# Nanobody design against Cas2

The target is the CRISPR-associated endonuclease Cas2 from Ruminobacter.

Target sequence: MIGGVMMSDNNPKYVICYDVSDDKRRRSLVRCLNFYGDRVQGSVFEAFLDPDLLDEMQFKISKIIDDRTDSVFIYPLNGVTEALVKRMGANNYDVPERSSFFIM

Starting nanobody, numbered sequentially: QVQLVESGGGLVQAGGSLRLSCAASGFTFSIPIMAWYRQAPGKEREWVAAIFPRTGTKKYADSVKGRFTISRDNAKNTVYLQMNSLKPEDTAVYYCYVLGLGTYWGQGTQVTVSA

Computed backbone of the complex, before any changes:
Amino acid sequence: MIGGVMMSDNNPKYVICYDVSDDKRRRSLVRCLNFYGDRVQGSVFEAFLDPDLLDEMQFKISKIIDDRTDSVFIYPLNGVTEALVKRMGANNYDVPERSSFFIM
Amino acid sequence: QVQLVESGGGLVQAGGSLRLSCAASGFTFSIPIMAWYRQAPGKEREWVAAIFPRTGTKKYADSVKGRFTISRDNAKNTVYLQMNSLKPEDTAVYYCYVLGLGTYWGQGTQVTVSA
Repeated sequence: MIGGVMMSDNNPKYVICYDVSDDKRRRSLVRCLNFYGDRVQGSVFEAFLDPDLLDEMQFKISKIIDDRTDSVFIYPLNGVTEALVKRMGANNYDVPERSSFFIM
Repeated sequence: QVQLVESGGGLVQAGGSLRLSCAASGFTFSIPIMAWYRQAPGKEREWVAAIFPRTGTKKYADSVKGRFTISRDNAKNTVYLQMNSLKPEDTAVYYCYVLGLGTYWGQGTQVTVSA
């Protein structure tokens, strides 16, 4: 993506994995993550985020979770590592969709 | 190792001002999101303000908008909270909070606002 002509670039994919046992906090976290990306497994989301959106998401997550009991890990995938992801087993998860992050 | 050193707390009369500081060290790569939380006795910890690294965007809880200002000195990796027009309801322990590769909390600094 480029300036006044937004220079198009593929945002990195992030894999977001969480362990949140409280039902209310978990539902809030899922609602938050659905804004940024797509659920691909029970406690796993994928999202395509530029650095500012990543920061925004991380901040929102921090306000939802309880640091003492909950955990959220965010793994970046670049183009090479994304191409190497292996998916085994039943394929009932949603196909990851790119969000409207390119809307100007 | 990540270290957060808070200072600037104290006792102040209502309507007065205080400036809190939090010096962060031990971060090796990117400038993190920096924030302030507070906790009054018997209450849950609440978020107060945050400053975002790249844009410098500042966000505030409704209860402090217009009275508090968050700022950052990138050269010193220090975040500040300028607290003006203080009210007794602002009495709390104030905690520096950093979102880097992990989450980090300072030790807290007491702010007491007397009537």

All structures and all rises or falls in binding are computational predictions that no measurement has confirmed.

Trial 1. The nanobody's Pro32 (CDR1) changes to Thr, Ala50 (CDR2) to Thr and Leu99 (CDR3) to Ile. Computed binding goes up, and this becomes the working design. Thr50 packs against the target's Phe59, as Ala did, and Ile99 keeps leucine's hold on the target's Gln58, Phe59 and Ser62. Position 32 makes no lasting contact either way. Nearby, the nanobody's Lys59 reaches the Phe59 ring, while its Arg54 loses a hydrogen bond to the target's Pro51 backbone. These mixed shifts single out no cause.

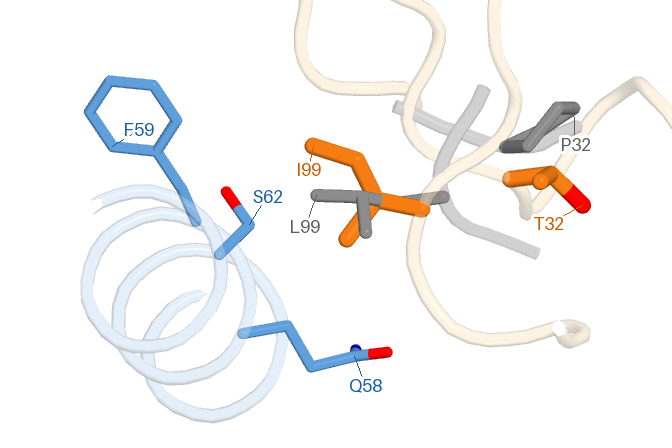
Leu99 to Ile and Pro32 to Thr, with old side chains gray, new ones orange and target Gln58, Phe59 and Ser62 blue. In every panel, a dashed line is a polar contact in that particular model; only those that persist from model to model count as bonds in the text.

Trial 2. In CDR2, Pro53 changes to Ile and Lys59 to Arg. Computed binding goes up, so both are carried forward. Ile53 gives up proline's contact with the target's Asp55. Arg59 still lies against the target's Phe59 and adds a salt bridge to its Glu56, while the nanobody's Arg54 recovers the bond to Pro51. Arginine's broad, charged tip plausibly suits an acid beside an aromatic ring, though Ile53 may also contribute.

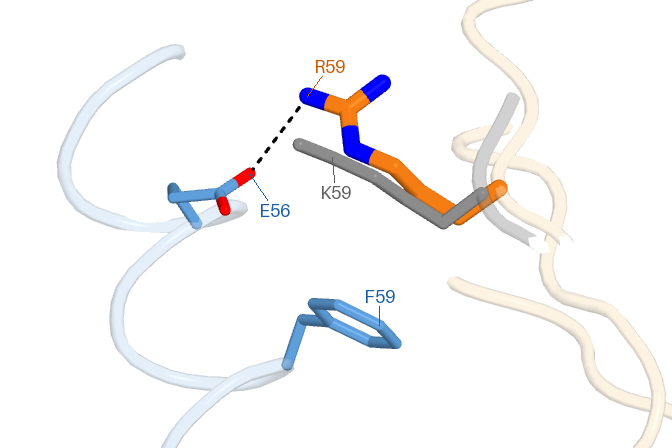
Lys59 to Arg, beside target Glu56 and Phe59.

Trial 3. Ile33 in CDR1 and Phe52 in CDR2 both change to Leu. Computed binding goes down sharply, and no reliable pose emerges. In the working design, Ile33 rests on the target's Asp55 and Gln58, and Phe52 on its Phe59. Leucine is also hydrophobic, but it branches differently from isoleucine and has no ring, so shape may matter at either site.

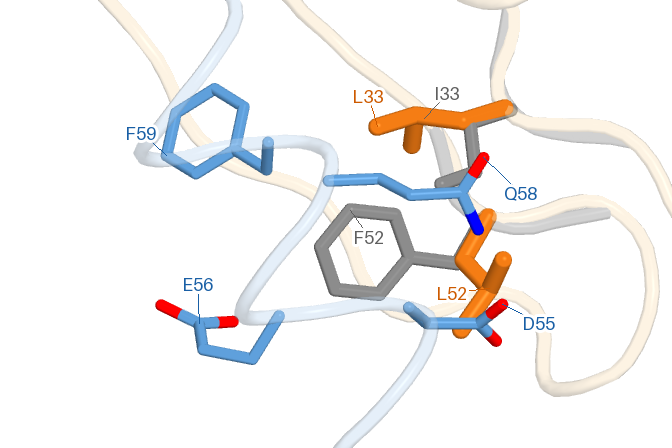
Phe52 to Leu and Ile33 to Leu, overlaid on the earlier pose with target Asp55, Glu56, Gln58 and Phe59.

Trial 4. Ile33 changes to His, Thr50 to Trp and Arg54 to Glu. Computed binding goes down steeply, leaving the placement uncertain. The nanobody's Arg54 forms salt bridges with the target's Asp52 and Asp55, which would probably repel a glutamate. Trp50 might also crowd the target's Phe59, and His33 puts a polar ring at a packing site.

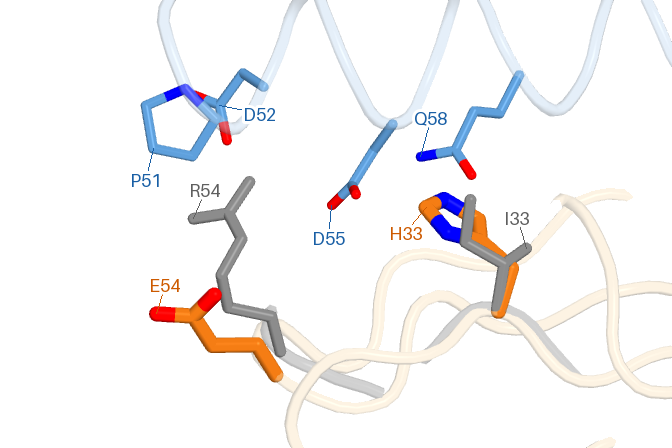
Ile33 to His and Arg54 to Glu, overlaid on the earlier pose with target Pro51, Asp52, Asp55 and Gln58.

Trial 5. Ile33 changes to Asp, Thr50 to Val and Gly100, in CDR3, to Val. Computed binding goes far down, with no dependable pose. Asp33 would bring a negative charge next to the target's Asp55, a likely penalty. Val50 is close to threonine in shape, and Gly100 only grazes the target's Gln58, but neither replacement can be judged separately.

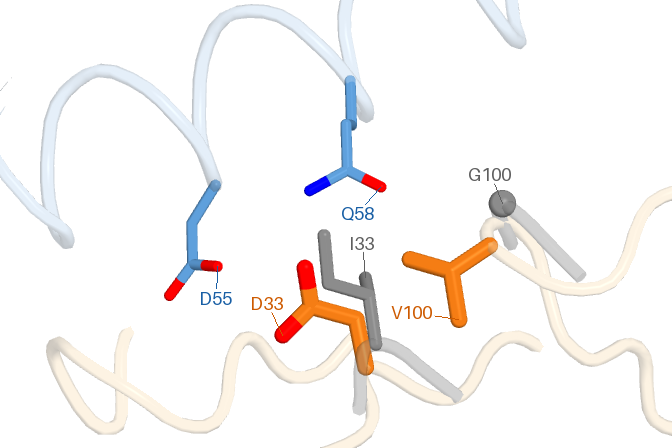
Ile33 to Asp and Gly100 to Val, overlaid on the earlier pose with target Asp55 and Gln58.

Trial 6. Ile33 changes to Arg, Phe52 to Asp and Thr55, in CDR2, to Ile. Computed binding goes down by a wide margin, and the complex is unresolved. The change at 52 replaces a ring that packs on the target's Phe59 with an acid facing an acidic helix. Arg33 may be too long for isoleucine's place, while the original Thr55 only brushes the target's Asp52.

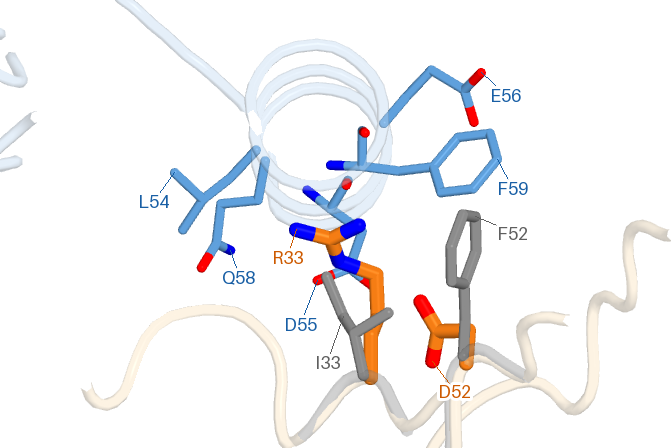
Ile33 to Arg and Phe52 to Asp, overlaid on the earlier pose with target Leu54, Asp55, Glu56, Gln58 and Phe59.

Trial 7. Thr50 changes to Pro and Gly100 to Leu. Computed binding goes down. Pro50 still meets the target's Phe59, and Leu100 finds no stable partner. The nanobody's Ile33 shifts from Asp55 and Gln58 onto Phe59, and its Arg59 loses the salt bridge to Glu56. Proline may distort the strand leading into CDR2, a cost that new contacts from the nanobody's Thr32 and Tyr37 apparently do not offset.

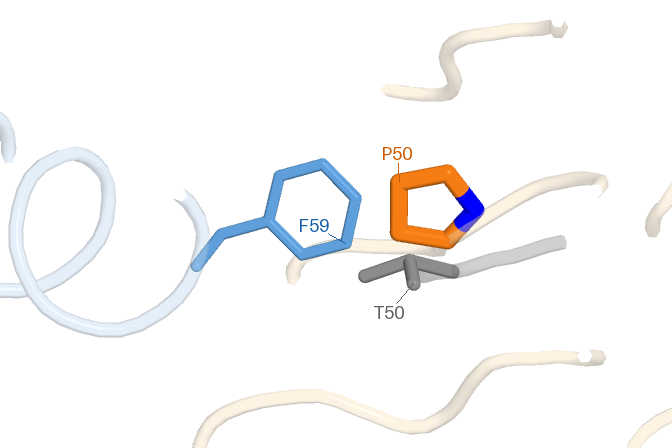
Thr50 to Pro, beside target Phe59.

Trial 8. Ile33 changes to Tyr and Arg54 to Ser. Computed binding goes down heavily, and the pose becomes unreliable. Serine is short and uncharged, so it cannot reproduce arginine's salt bridges to the target's Asp52 and Asp55. Tyrosine may also overfill the space beside the target's Asp55 and Gln58.

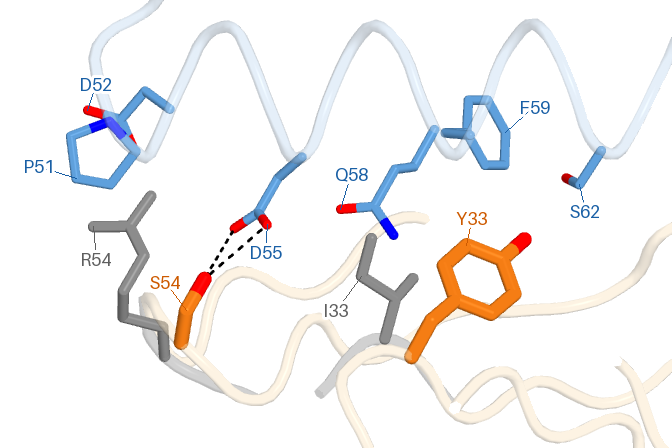
Arg54 to Ser and Ile33 to Tyr, with target Pro51, Asp52, Asp55, Gln58, Phe59 and Ser62.

Trial 9. Ile33 changes to Lys and Ile99 to His. Computed binding goes down sharply, without a settled pose. Together the isoleucines cover the target's Asp55, Gln58, Phe59 and Ser62. Lysine could in principle pair with Asp55, but any such benefit seems outweighed by the loss of compact, nonpolar packing.

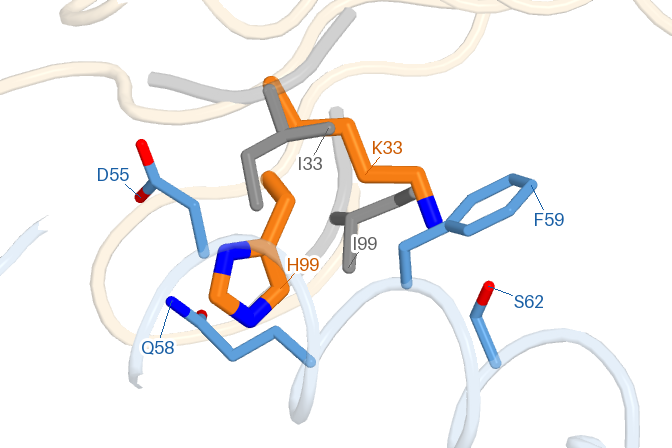
Ile99 to His and Ile33 to Lys, overlaid on the earlier pose with target Asp55, Gln58, Phe59 and Ser62.

Trial 10. Ile33 changes to Arg and Phe52 to Met. Computed binding goes a long way down, and the nanobody cannot be placed with confidence. Methionine is a milder replacement than the aspartate of trial 6, yet it still removes the ring against the target's Phe59. Both trials include Arg33, which could alone account for the losses.

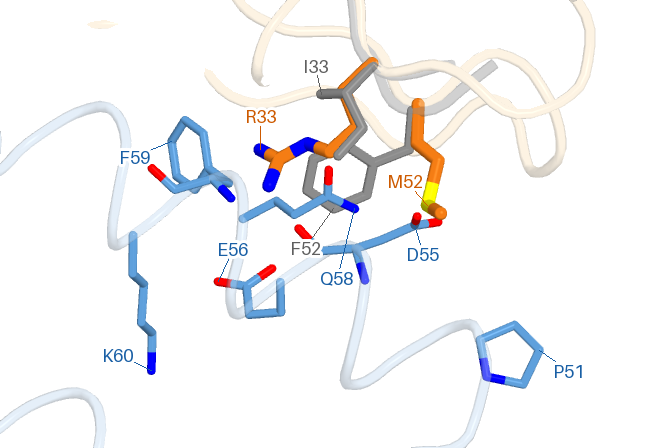
Ile33 to Arg and Phe52 to Met, overlaid on the earlier pose with target Pro51, Asp55, Glu56, Gln58, Phe59 and Lys60.

Trial 11. In CDR3, Gly100 changes to Tyr and Gly102 to Arg. Computed binding goes up, making this the working design. Neither new side chain stays in touch with the target. Elsewhere, the nanobody's Thr32 gains packing on Asp55, Arg54 on Asp52 and Tyr97 on Ser62, while Ile33 leaves Asp55 and Gln58, and Ile99 leaves Ser62. Replacing flexible glycines may steady the loop, but the contacts do not explain the gain.

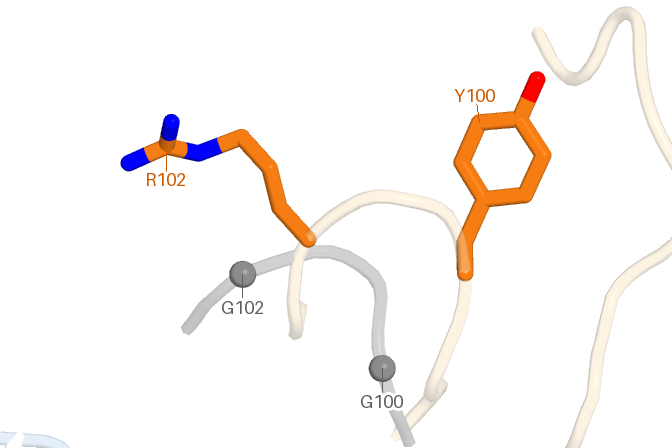
Gly100 to Tyr and Gly102 to Arg, with the old nanobody overlaid on the new pose and no target residue close enough to draw.

Trial 12. Phe52 changes to Tyr and, in CDR3, Tyr97 to Phe and Ile99 to Arg. Computed binding goes down steeply, with the pose in doubt. The aromatic changes add a hydroxyl near the target's Asp55 and Phe59 and remove one from the ring that touches its Ser62. The biggest chemical departure is Arg99, a long, charged side chain where isoleucine packs on the target's Gln58, though it need not be the cause.

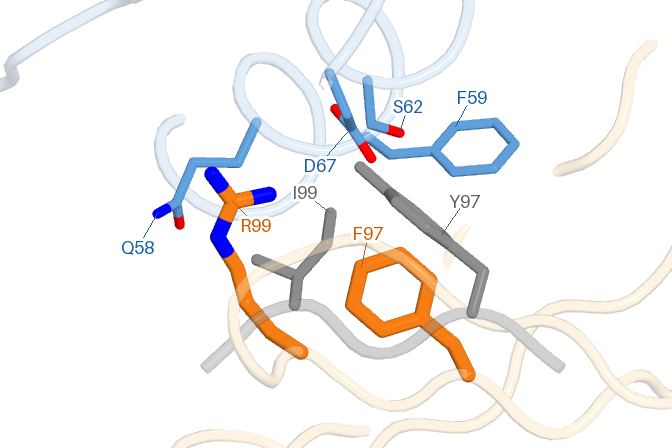
Ile99 to Arg and Tyr97 to Phe, with target Gln58, Phe59, Ser62 and Asp67.

Trial 13. Arg54 changes to Lys and Ile99 to Phe. Computed binding goes far down, and no clear pose is found. Lysine keeps the charge but lacks the forked tip that probably lets arginine engage the target's Asp52, Asp55 and Pro51 backbone together. Phe99 may equally be too bulky beside the target's Gln58.

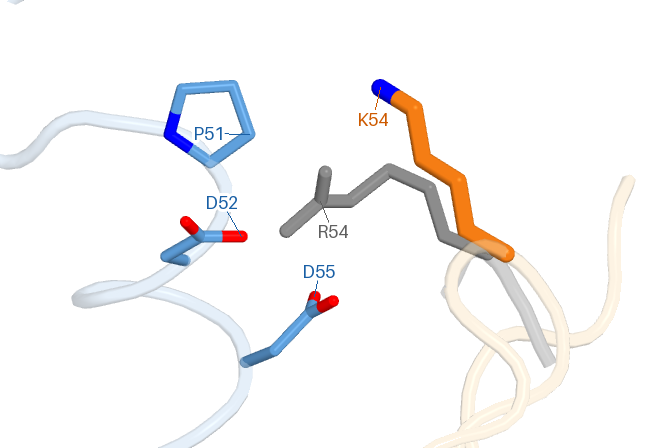
Arg54 to Lys, overlaid on the earlier pose with target Pro51, Asp52 and Asp55.

Trial 14. Arg54 changes to Gln and Ile99 to Asp. Computed binding goes down heavily, leaving no trustworthy pose. Glutamine can donate hydrogen bonds but cannot form salt bridges with the target's aspartates. Asp99 would meanwhile put a charge where a nonpolar side chain meets the target's Gln58.

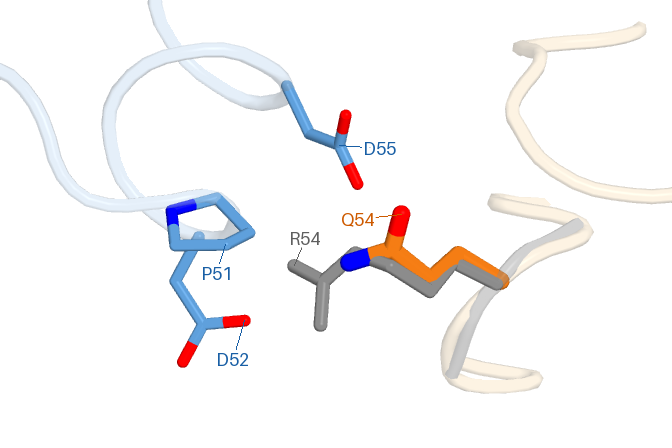
Arg54 to Gln, overlaid on the earlier pose with target Pro51, Asp52 and Asp55.

Trial 15. Arg54 changes to Tyr, Tyr97 to Gln and Ile99 to Val. Computed binding goes down sharply, and the arrangement is again uncertain. Tyr54 offers no charge to the target's Asp52 and Asp55, while Gln97 and Val99 present less nonpolar surface to its Ser62 and Gln58. Any of these losses could contribute.

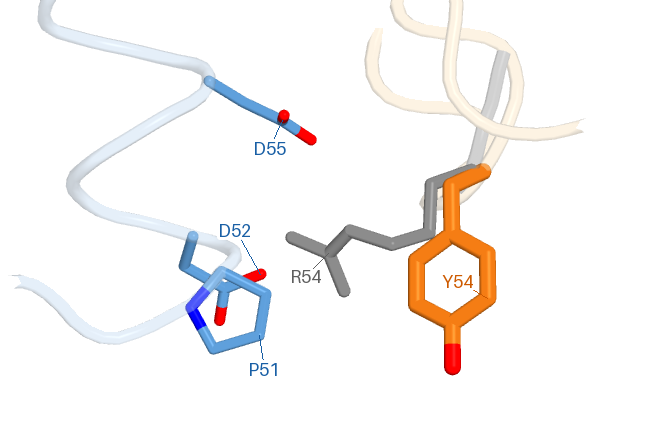
Arg54 to Tyr, overlaid on the earlier pose with target Pro51, Asp52 and Asp55.

Trial 16. Thr32 changes to Ser and Thr50 to Ala. Computed binding stays about level, and the working design is kept. Ser32 loses threonine's contact with the target's Asp55, which the nanobody's Ile33 picks up, and Ala50 still packs on the target's Phe59. Neither threonine appears essential.

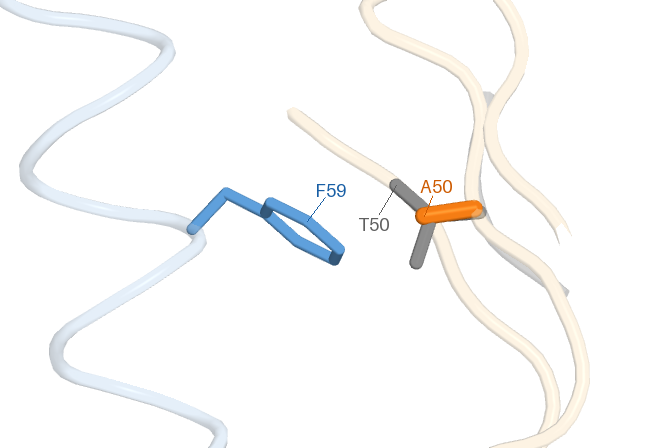
Thr50 to Ala, beside target Phe59.

The best design comes from trial 11, with computed binding far above the start and a confidently predicted interface. It carries Thr32, Thr50, Ile53, Arg59, Ile99, Tyr100 and Arg102.

Final sequence: QVQLVESGGGLVQAGGSLRLSCAASGFTFSITIMAWYRQAPGKEREWVATIFIRTGTKRYADSVKGRFTISRDNAKNTVYLQMNSLKPEDTAVYYCYVIYLRTYWGQGTQVTVSA

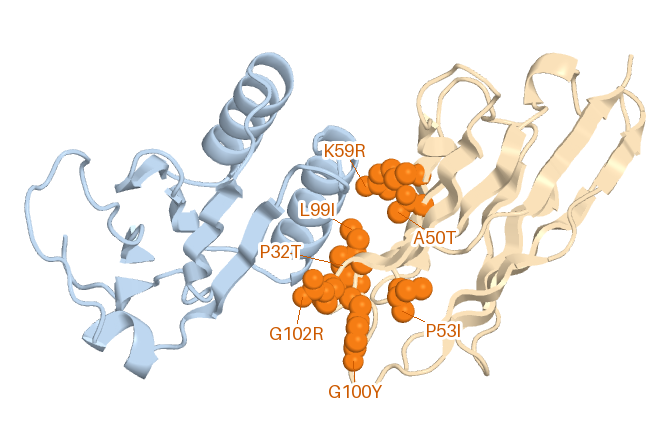
The final complex, with the target pale blue, the nanobody pale orange and side chains that differ from the start as orange spheres.

The predictions favor a binder that surrounds the target's Phe59 with hydrophobic side chains and meets the neighboring acids with arginines. On the nanobody, Ile33, Trp47, Phe52 and a small residue at 50, either Thr or Ala, enclose that ring. Arg54 pairs with the target's Asp52 and Asp55 and bonds to its Pro51 backbone, while Arg59 pairs with its Glu56. A branched aliphatic residue at 99, Ile or Leu, covers the target's Gln58. Further along, the nanobody's Tyr97 rests on Ser62, and its Thr103 and Trp105 hydrogen-bond to Asp67. Positions 100 and 102 can accept large side chains without direct contact.

The predictions disfavor acids facing the acidic helix, charged or bulky residues at 33 and 99, and possibly proline at 50. Every variant that replaces Ile33, Phe52, Arg54 or Ile99 loses heavily in computed binding, even with similar side chains. Each of those variants carries several changes, so the evidence favors keeping these residues as a set without showing which matters most.